Engineer: The target is a CBS domain-containing protein from Paenibacillaceae, with this sequence: MANKIREIMTTDVKTVGLKEDIRTVAALMRDSDVGVIPVVEGDRCVGLVTDRDIVIRGIAENKQSFTVEDVYSKRIIGVKPETSIKEAAKLMADEQIRRLPVMDDDKLVGIVSMADLALDKNSKDEAELAVSGVSQPSSR
The starting minibinder is: MYTLEDILSFFYALLSVAIRDFKPFKEQLEELKKMLEIAYKKFKKNGDKESIRKFFSKLKEFIEEYPEEFKENEKVFKALFKEYEEKIQ

Folding the sequences together gives this model.
Amino acid sequence: MANKIREIMTTDVKTVGLKEDIRTVAALMRDSDVGVIPVVEGDRCVGLVTDRDIVIRGIAENKQSFTVEDVYSKRIIGVKPETSIKEAAKLMADEQIRRLPVMDDDKLVGIVSMADLALDKNSKDEAELAVSGVSQPSSR
Amino acid sequence: MYTLEDILSFFYALLSVAIRDFKPFKEQLEELKKMLEIAYKKFKKNGDKESIRKFFSKLKEFIEEYPEEFKENEKVFKALFKEYEEKIQ
């Protein structure tokens, strides 16, 4: 059974650059049914862009023709490949987030979701904790 | 500047945020999101705008039924509905 994030993470990670047009980002979110996409320069993860960033920082502020750079979040809450599944689940619960970038130093090497944790039988209790934390009314 | 397809993508993002923020309406918002997905697919396949009009009519009706609950999101809805109305013709 899996014990480390690298054992369950997705390595084919959809990413965008800082200059990516927000329309392309919104379409990617729709087509992939995800609410967060890592922002990279080369293979370095420099931030995240979320559906909330687009809506609140872009559309609500009446921005026309904007890019990832205009709205993204520079604060990265992520894990390392050697991070335990239990620790990752606790981090998801504590920060009320459903997806974590997996980084080796600054390099983006994967992404892990709450669903990935739930599919691993040994991590079921940890995934249940993360879902409970994210399900609260103030989960952002 | 924004195409109709772009506007649908923005509403997809908006509904995804709303589903997480407005838990008592989760089931209703998810039904609207499914309706949007169907409308988008028909539009991409055939250029069908009628499913899009039906979706927006339902969404507007829903928001107007719960004005206090969606009052804080009015700015986003107003901006996106304006863009939609300019492009749907």

Analyst: However plausible they look, all the structures and binding effects here are computed, not measured.

Engineer: What happens to the binder with S9→E and K23→V?

Analyst: This mutant is predicted to diminish binding sharply, and no reliable pose emerges. In the starting design, our incumbent, S9 on helix 1 sits against target A26 and hydrogen-bonds to target R30. Binder K23, in a loop, only grazes the target's tail. Glutamate might seem a natural partner for R30, but it may be too long for this spot. The paired changes leave that uncertain.

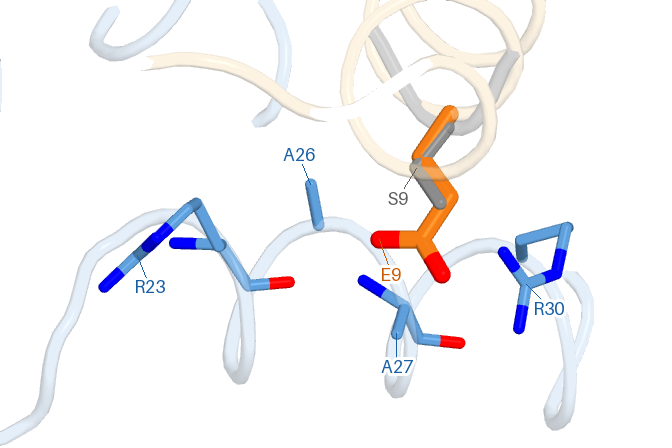
S9→E overlaid on the incumbent's pose near target R23, A26, A27 and R30, with the old side chain gray, the new one orange and target residues blue. The close-ups each come from a single predicted structure, whose polar contacts are dashed; the description keeps to bonds found in a majority of the models.

Engineer: What about E5→R with K33→E?

Analyst: It underperforms badly in silico, with no dependable pose. In the incumbent, E5 on helix 1 forms a salt bridge with target R30, and K33 on helix 2 forms one with target D33. Reversing both charges would put like against like at each site, which probably explains the result.

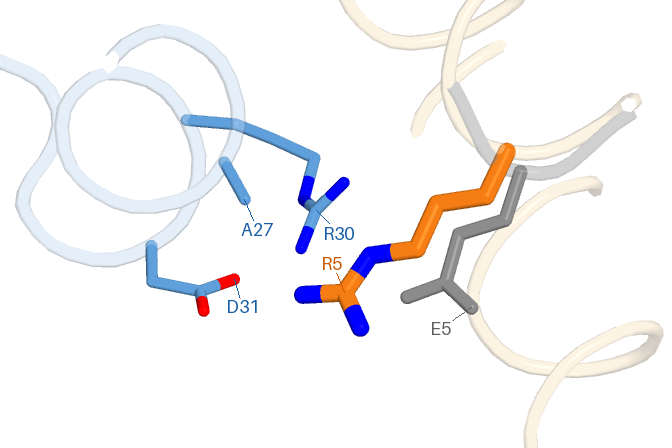
E5→R overlaid on the incumbent's pose near target A27, R30 and D31.

Engineer: How do M1→H and V17→A fare?

Analyst: They are inferior by the score. Binder residue 1 brushes target R23 and Q64 either way. V17, on helix 1, rests against target D51 and R52, while alanine reaches only R52, suggesting that valine's bulk is useful. Other contacts shift too: binder A13 meets D51, binder E83 loses its hydrogen bond to target Q64, and binder K26 and E37 approach like charges on the target.

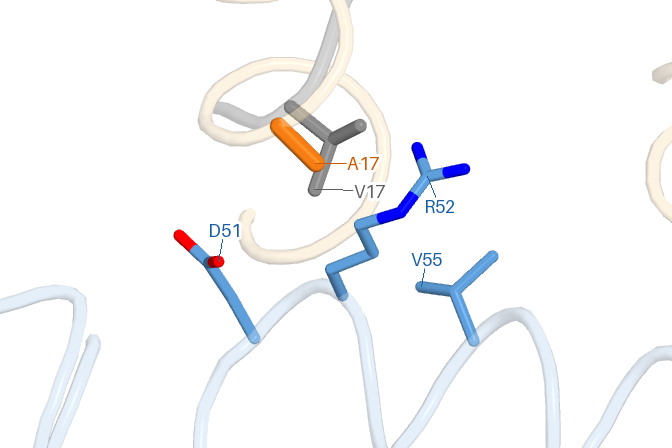
V17→A beside target D51, R52 and V55.

Engineer: And R20→N with V76→I?

Analyst: The calculation disfavors the pair. R20, on helix 1, forms a salt bridge with target D51, although it also lies near the positive target R52. The shorter, neutral asparagine makes no lasting contact. On helix 4, isoleucine touches target V55 and A60 just as valine does. The missing salt bridge is a plausible cost, but E83's bond to target Q64 also disappears.

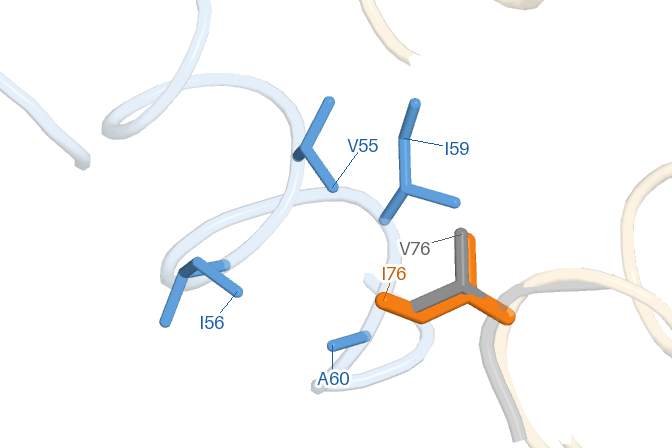
V76→I among target V55, I56, I59 and A60.

Engineer: Suppose V76→I comes with E83→D instead.

Analyst: That also underperforms the incumbent in silico. This time I76 touches target A60 but loses V55. Aspartate at 83, on helix 4, keeps the charge but drops the hydrogen bond to target Q64, presumably because it is one carbon shorter. Both isoleucine mutants lack that bond, so I cannot isolate the effect of isoleucine.

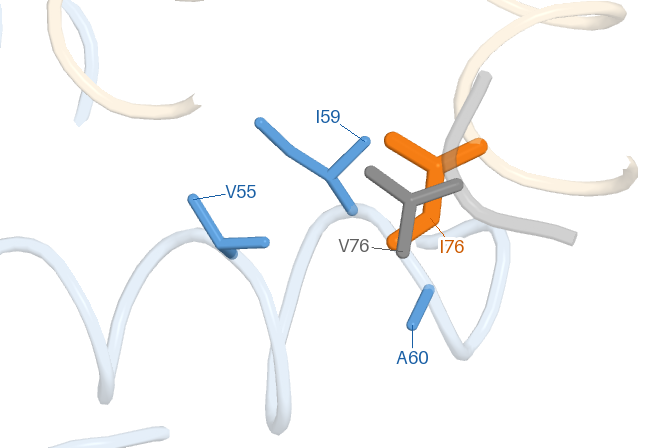
V76→I beside target V55, I59 and A60.

Engineer: What do S9→A and K75→E do?

Analyst: Predicted binding falls steeply, and the binder has no convincing placement. Alanine should fit wherever serine does, but lacks the hydroxyl that bonds to target R30. K75, on helix 4, lies against target A60, and glutamate reverses its charge and shortens its hydrocarbon stem. Either change could be responsible.

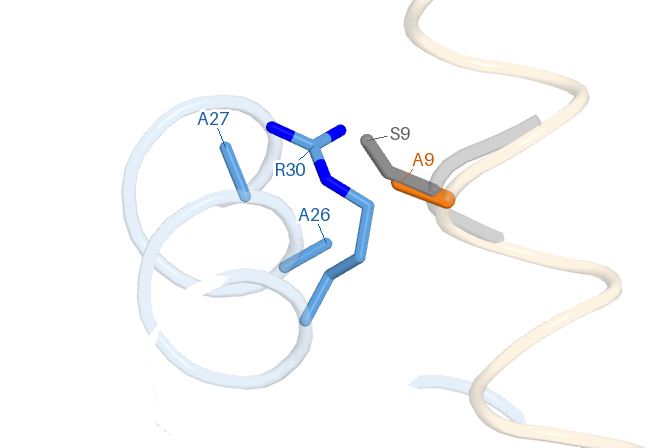
S9→A overlaid on the incumbent's pose near target A26, A27 and R30.

Engineer: How about R20→K and L80→I?

Analyst: The mutant is far inferior by the score. Lysine retains the salt bridge to target D51 and escapes the close approach to R52. Isoleucine at 80, on helix 4, still meets target I59, as leucine does. The contacts don't explain so large a drop, though they show that keeping the same partners is no guarantee.

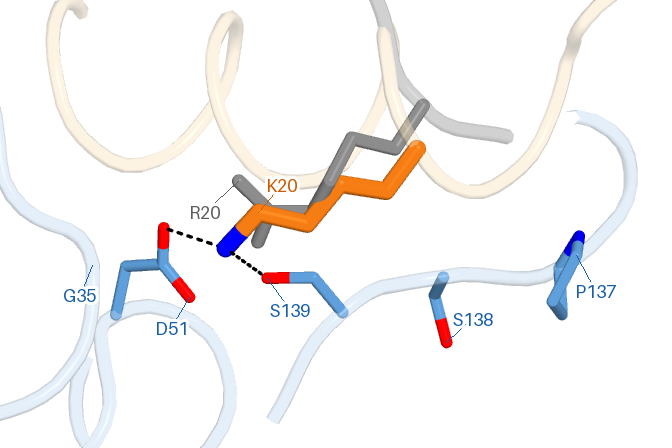
R20→K near target G35, D51, P137, S138 and S139.

Engineer: Where do M1→S and S9→R lead?

Analyst: They are strongly disfavored by the calculation, and the pose is uncertain. M1 has only a glancing contact to lose, so I suspect position 9. Arginine there would bring a long, positive side chain up against target A26 and the equally positive R30.

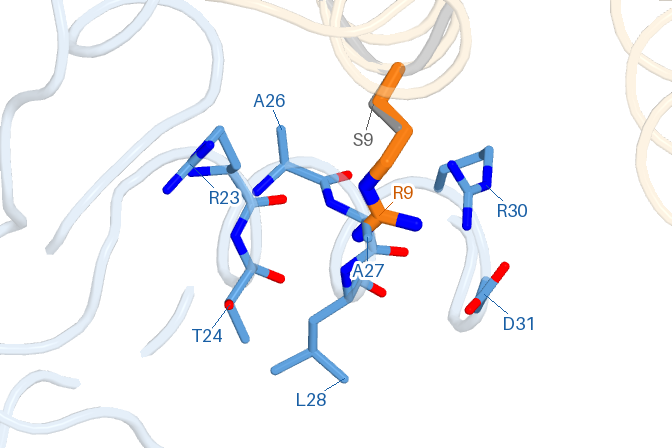
S9→R overlaid on the incumbent's pose near target R23, A26, A27 and R30.

Engineer: What is the result of Y2→E with K33→E?

Analyst: It underperforms by a wide margin in silico, without a trustworthy pose. Y2, in the binder's opening loop, lies against target R23 and Q64 and hydrogen-bonds to the backbone of target K63. Glutamate offers neither the broad ring nor its hydroxyl donor. Meanwhile, E33 would again face the acidic target D33, so both changes are suspect.

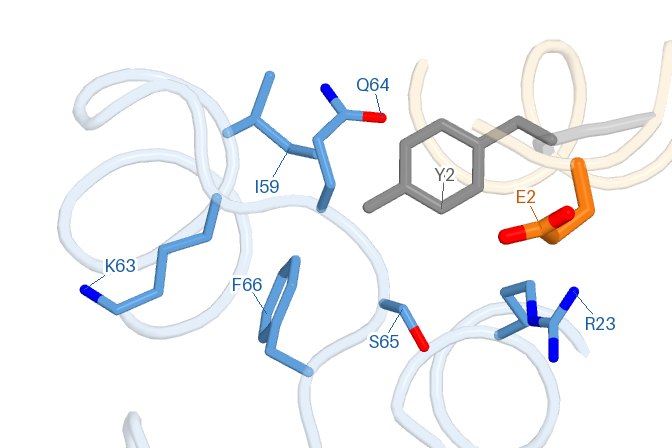
Y2→E overlaid on the incumbent's pose near target R23, K63, Q64 and F66.

Engineer: What about P67→A and A79→N?

Analyst: This pair is predicted to boost binding, and the mutant becomes the incumbent. Both positions are on helix 4. A79 only skims target I59 and N62, whereas asparagine hydrogen-bonds to the backbone of I59. Its amide can donate to an exposed carbonyl, which alanine's methyl cannot. That bond is the visible gain, but although residue 67 makes no stable target contact in either form, replacing its proline might help the helix. Both changes carry forward.

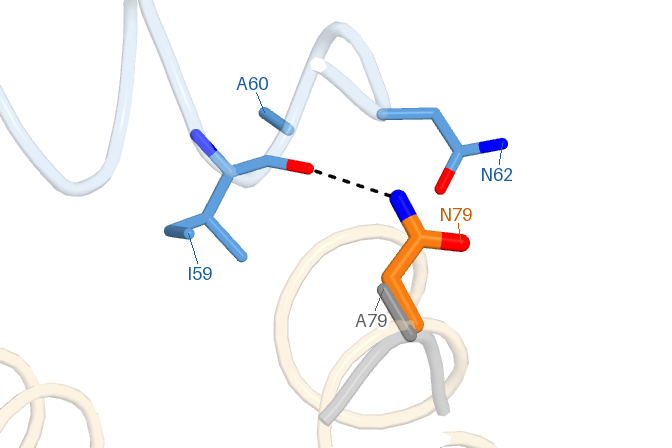
A79→N beside target I59, A60 and N62.

Engineer: On that background, how do E5→D and Y12→Q compare?

Analyst: They are inferior to the new incumbent by the score. Aspartate preserves the salt bridge to target R30. Y12, on helix 1, lies against R30 and hydrogen-bonds to target D33, while glutamine keeps only the R30 contact. Tyrosine's reach to D33 may therefore matter, though the shorter acid could also contribute.

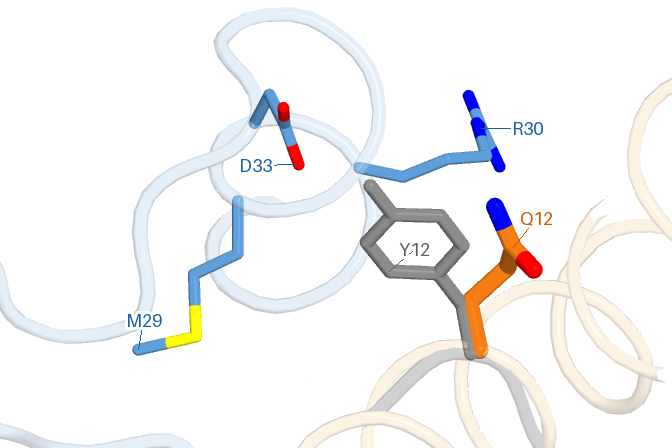
Y12→Q beside target M29, R30 and D33.

Engineer: And S9→E together with D21→N?

Analyst: The calculation heavily disfavors it and settles on no clear pose. Glutamate again replaces the small serine beside target A26 and R30. D21, on helix 1, forms a salt bridge with target R52, and asparagine has a similar shape without the charge. Crowding and a lost ion pair could each do harm.

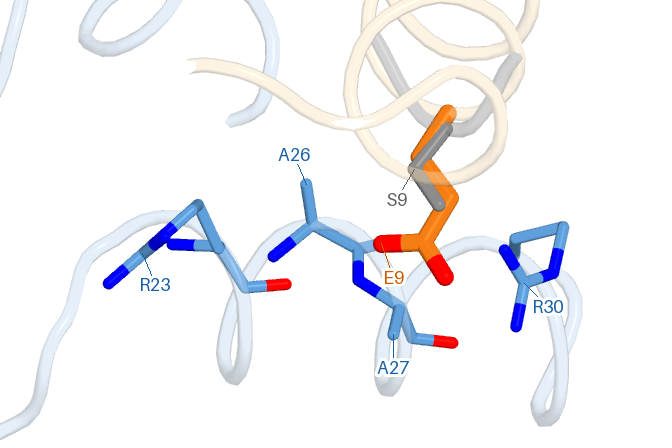
S9→E overlaid on the incumbent's pose near target R23, A26, A27 and R30.

Engineer: What comes of Y2→L and L14→W?

Analyst: They are expected to diminish binding greatly, with no credible pose. The incumbent's Y2 hydrogen-bonds to the backbone of target K63 and Q64, which a leucine side chain cannot do. L14, on helix 1, nestles against target V55, where tryptophan may be too bulky.

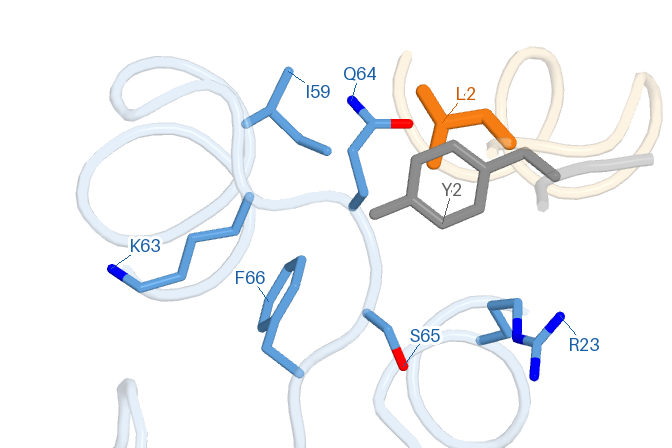
Y2→L overlaid on the incumbent's pose near target R23, K63, Q64 and F66.

Engineer: How does S9→Q do with K26→N?

Analyst: It is much inferior by the score, and its pose is unreliable. Binder K26, on helix 2, has no persistent target contact, which points toward position 9. Glutamine is neutral and can form hydrogen bonds, so polarity alone seems insufficient beside target A26 and R30. Length probably matters too.

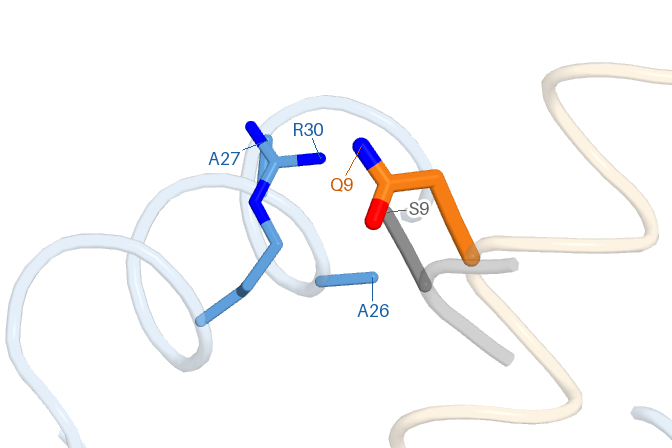
S9→Q near target A26, A27 and R30.

Engineer: What about F10→L and Y12→W?

Analyst: In silico, this mutant underperforms severely. F10, on helix 1, fills a hydrophobic patch made of target I22, A26, I54 and I59, and leucine reaches only I59. Tryptophan at 12 spreads over target M29, R30 and D33 but loses the hydrogen bond to D33. Binder K33's salt bridge to that residue goes as well. I infer costs from both the underfilled patch and the lost polar bonds.

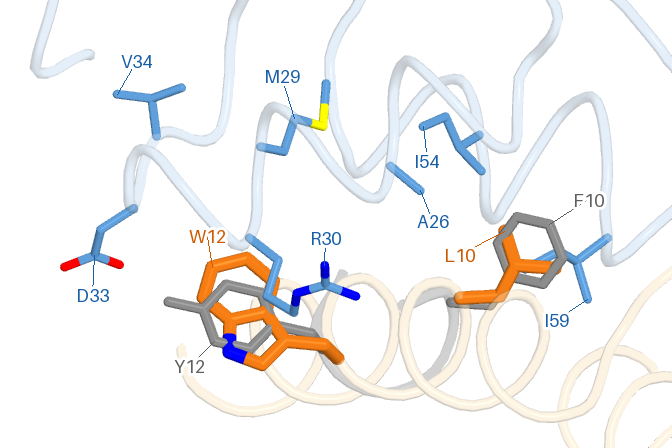
F10→L and Y12→W among target A26, M29, R30, D33, I54 and I59.

Engineer: And S9→F with R20→E?

Analyst: A large loss of binding is predicted, with no well-defined pose. Phenylalanine puts a big ring where serine fits against target A26, and it lacks the hydroxyl for target R30. Glutamate at 20 might suit target R52, but it would face its own charge at target D51 in place of a salt bridge.

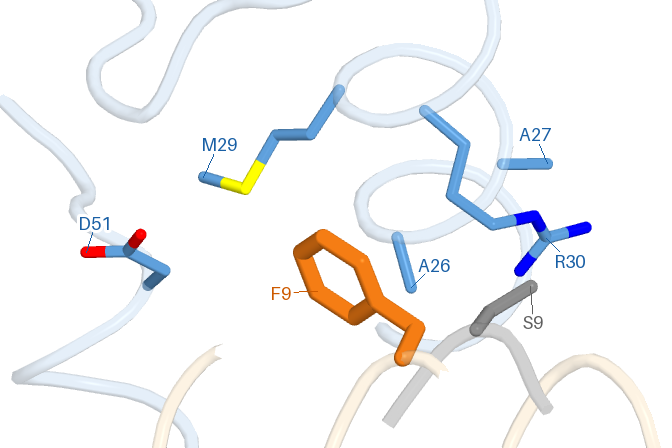
S9→F near target A26, A27, M29, R30 and D51.

Engineer: What do A13→L and Y40→H give?

Analyst: This mutant outperforms the incumbent in silico and takes its place. A13, on helix 1, touches only target D51, while leucine extends to A26, M29 and I54 as well, apparently filling spare hydrophobic room next to binder F10. On helix 2, H40 still lies against target R30 but loses tyrosine's hydrogen bond, and binder K44 now sits near that like charge. The added packing probably outweighs these costs, although neither change appears alone.

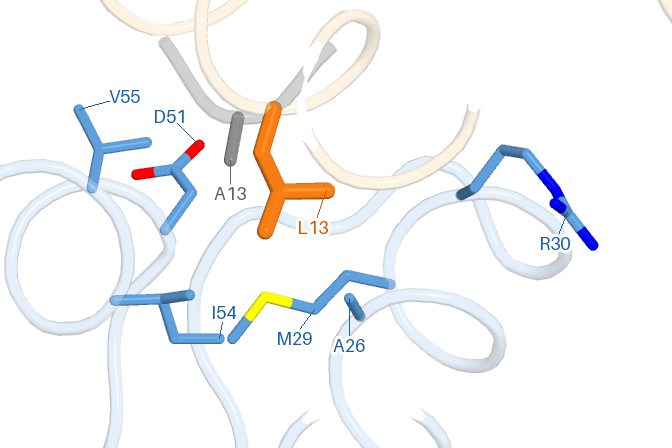
A13→L among target A26, M29, R30, D51, I54 and V55.

Engineer: Which design is best overall?

Analyst: That last mutant, which carries A13→L, Y40→H, P67→A and A79→N. It is far superior to the start by the score, and its interface is predicted with confidence. Its sequence is: MYTLEDILSFFYLLLSVAIRDFKPFKEQLEELKKMLEIAHKKFKKNGDKESIRKFFSKLKEFIEEYAEEFKENEKVFKNLFKEYEEKIQ

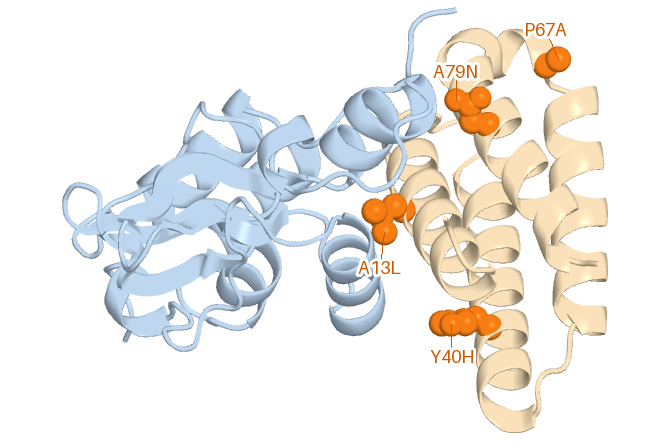
The final complex, with the target pale blue, the binder pale orange and side chains that differ from the start shown as orange spheres.

Engineer: So what does this target want from a binder?

Analyst: The predictions favor a well-filled hydrophobic center, supplied mainly by helix 1. That means an aromatic F10 and a leucine at 13 against the patch around target A26 and I54, with medium-sized L14 and V17 toward target V55, D51 and R52. Helix 4 adds V76 and L80 around target I59, and an amide at 79 that bonds to the backbone of I59 and A60.

Around that center, they favor matched charges: binder E5 for target R30, R20 for D51, D21 for R52 and K33 for D33. They also favor polar side chains with enough reach, namely Y2 for the target's K63 backbone, Y12 for D33 and E83 for Q64. Position 9 appears to need both serine's small size and its hydroxyl, since every mutant replacing it fares far worse.

The things to avoid are replacing S9, reversing paired charges, shrinking F10 or V17, and assuming that a similar side chain is interchangeable. Because every mutant carries paired changes, these preferences for single positions remain inferences.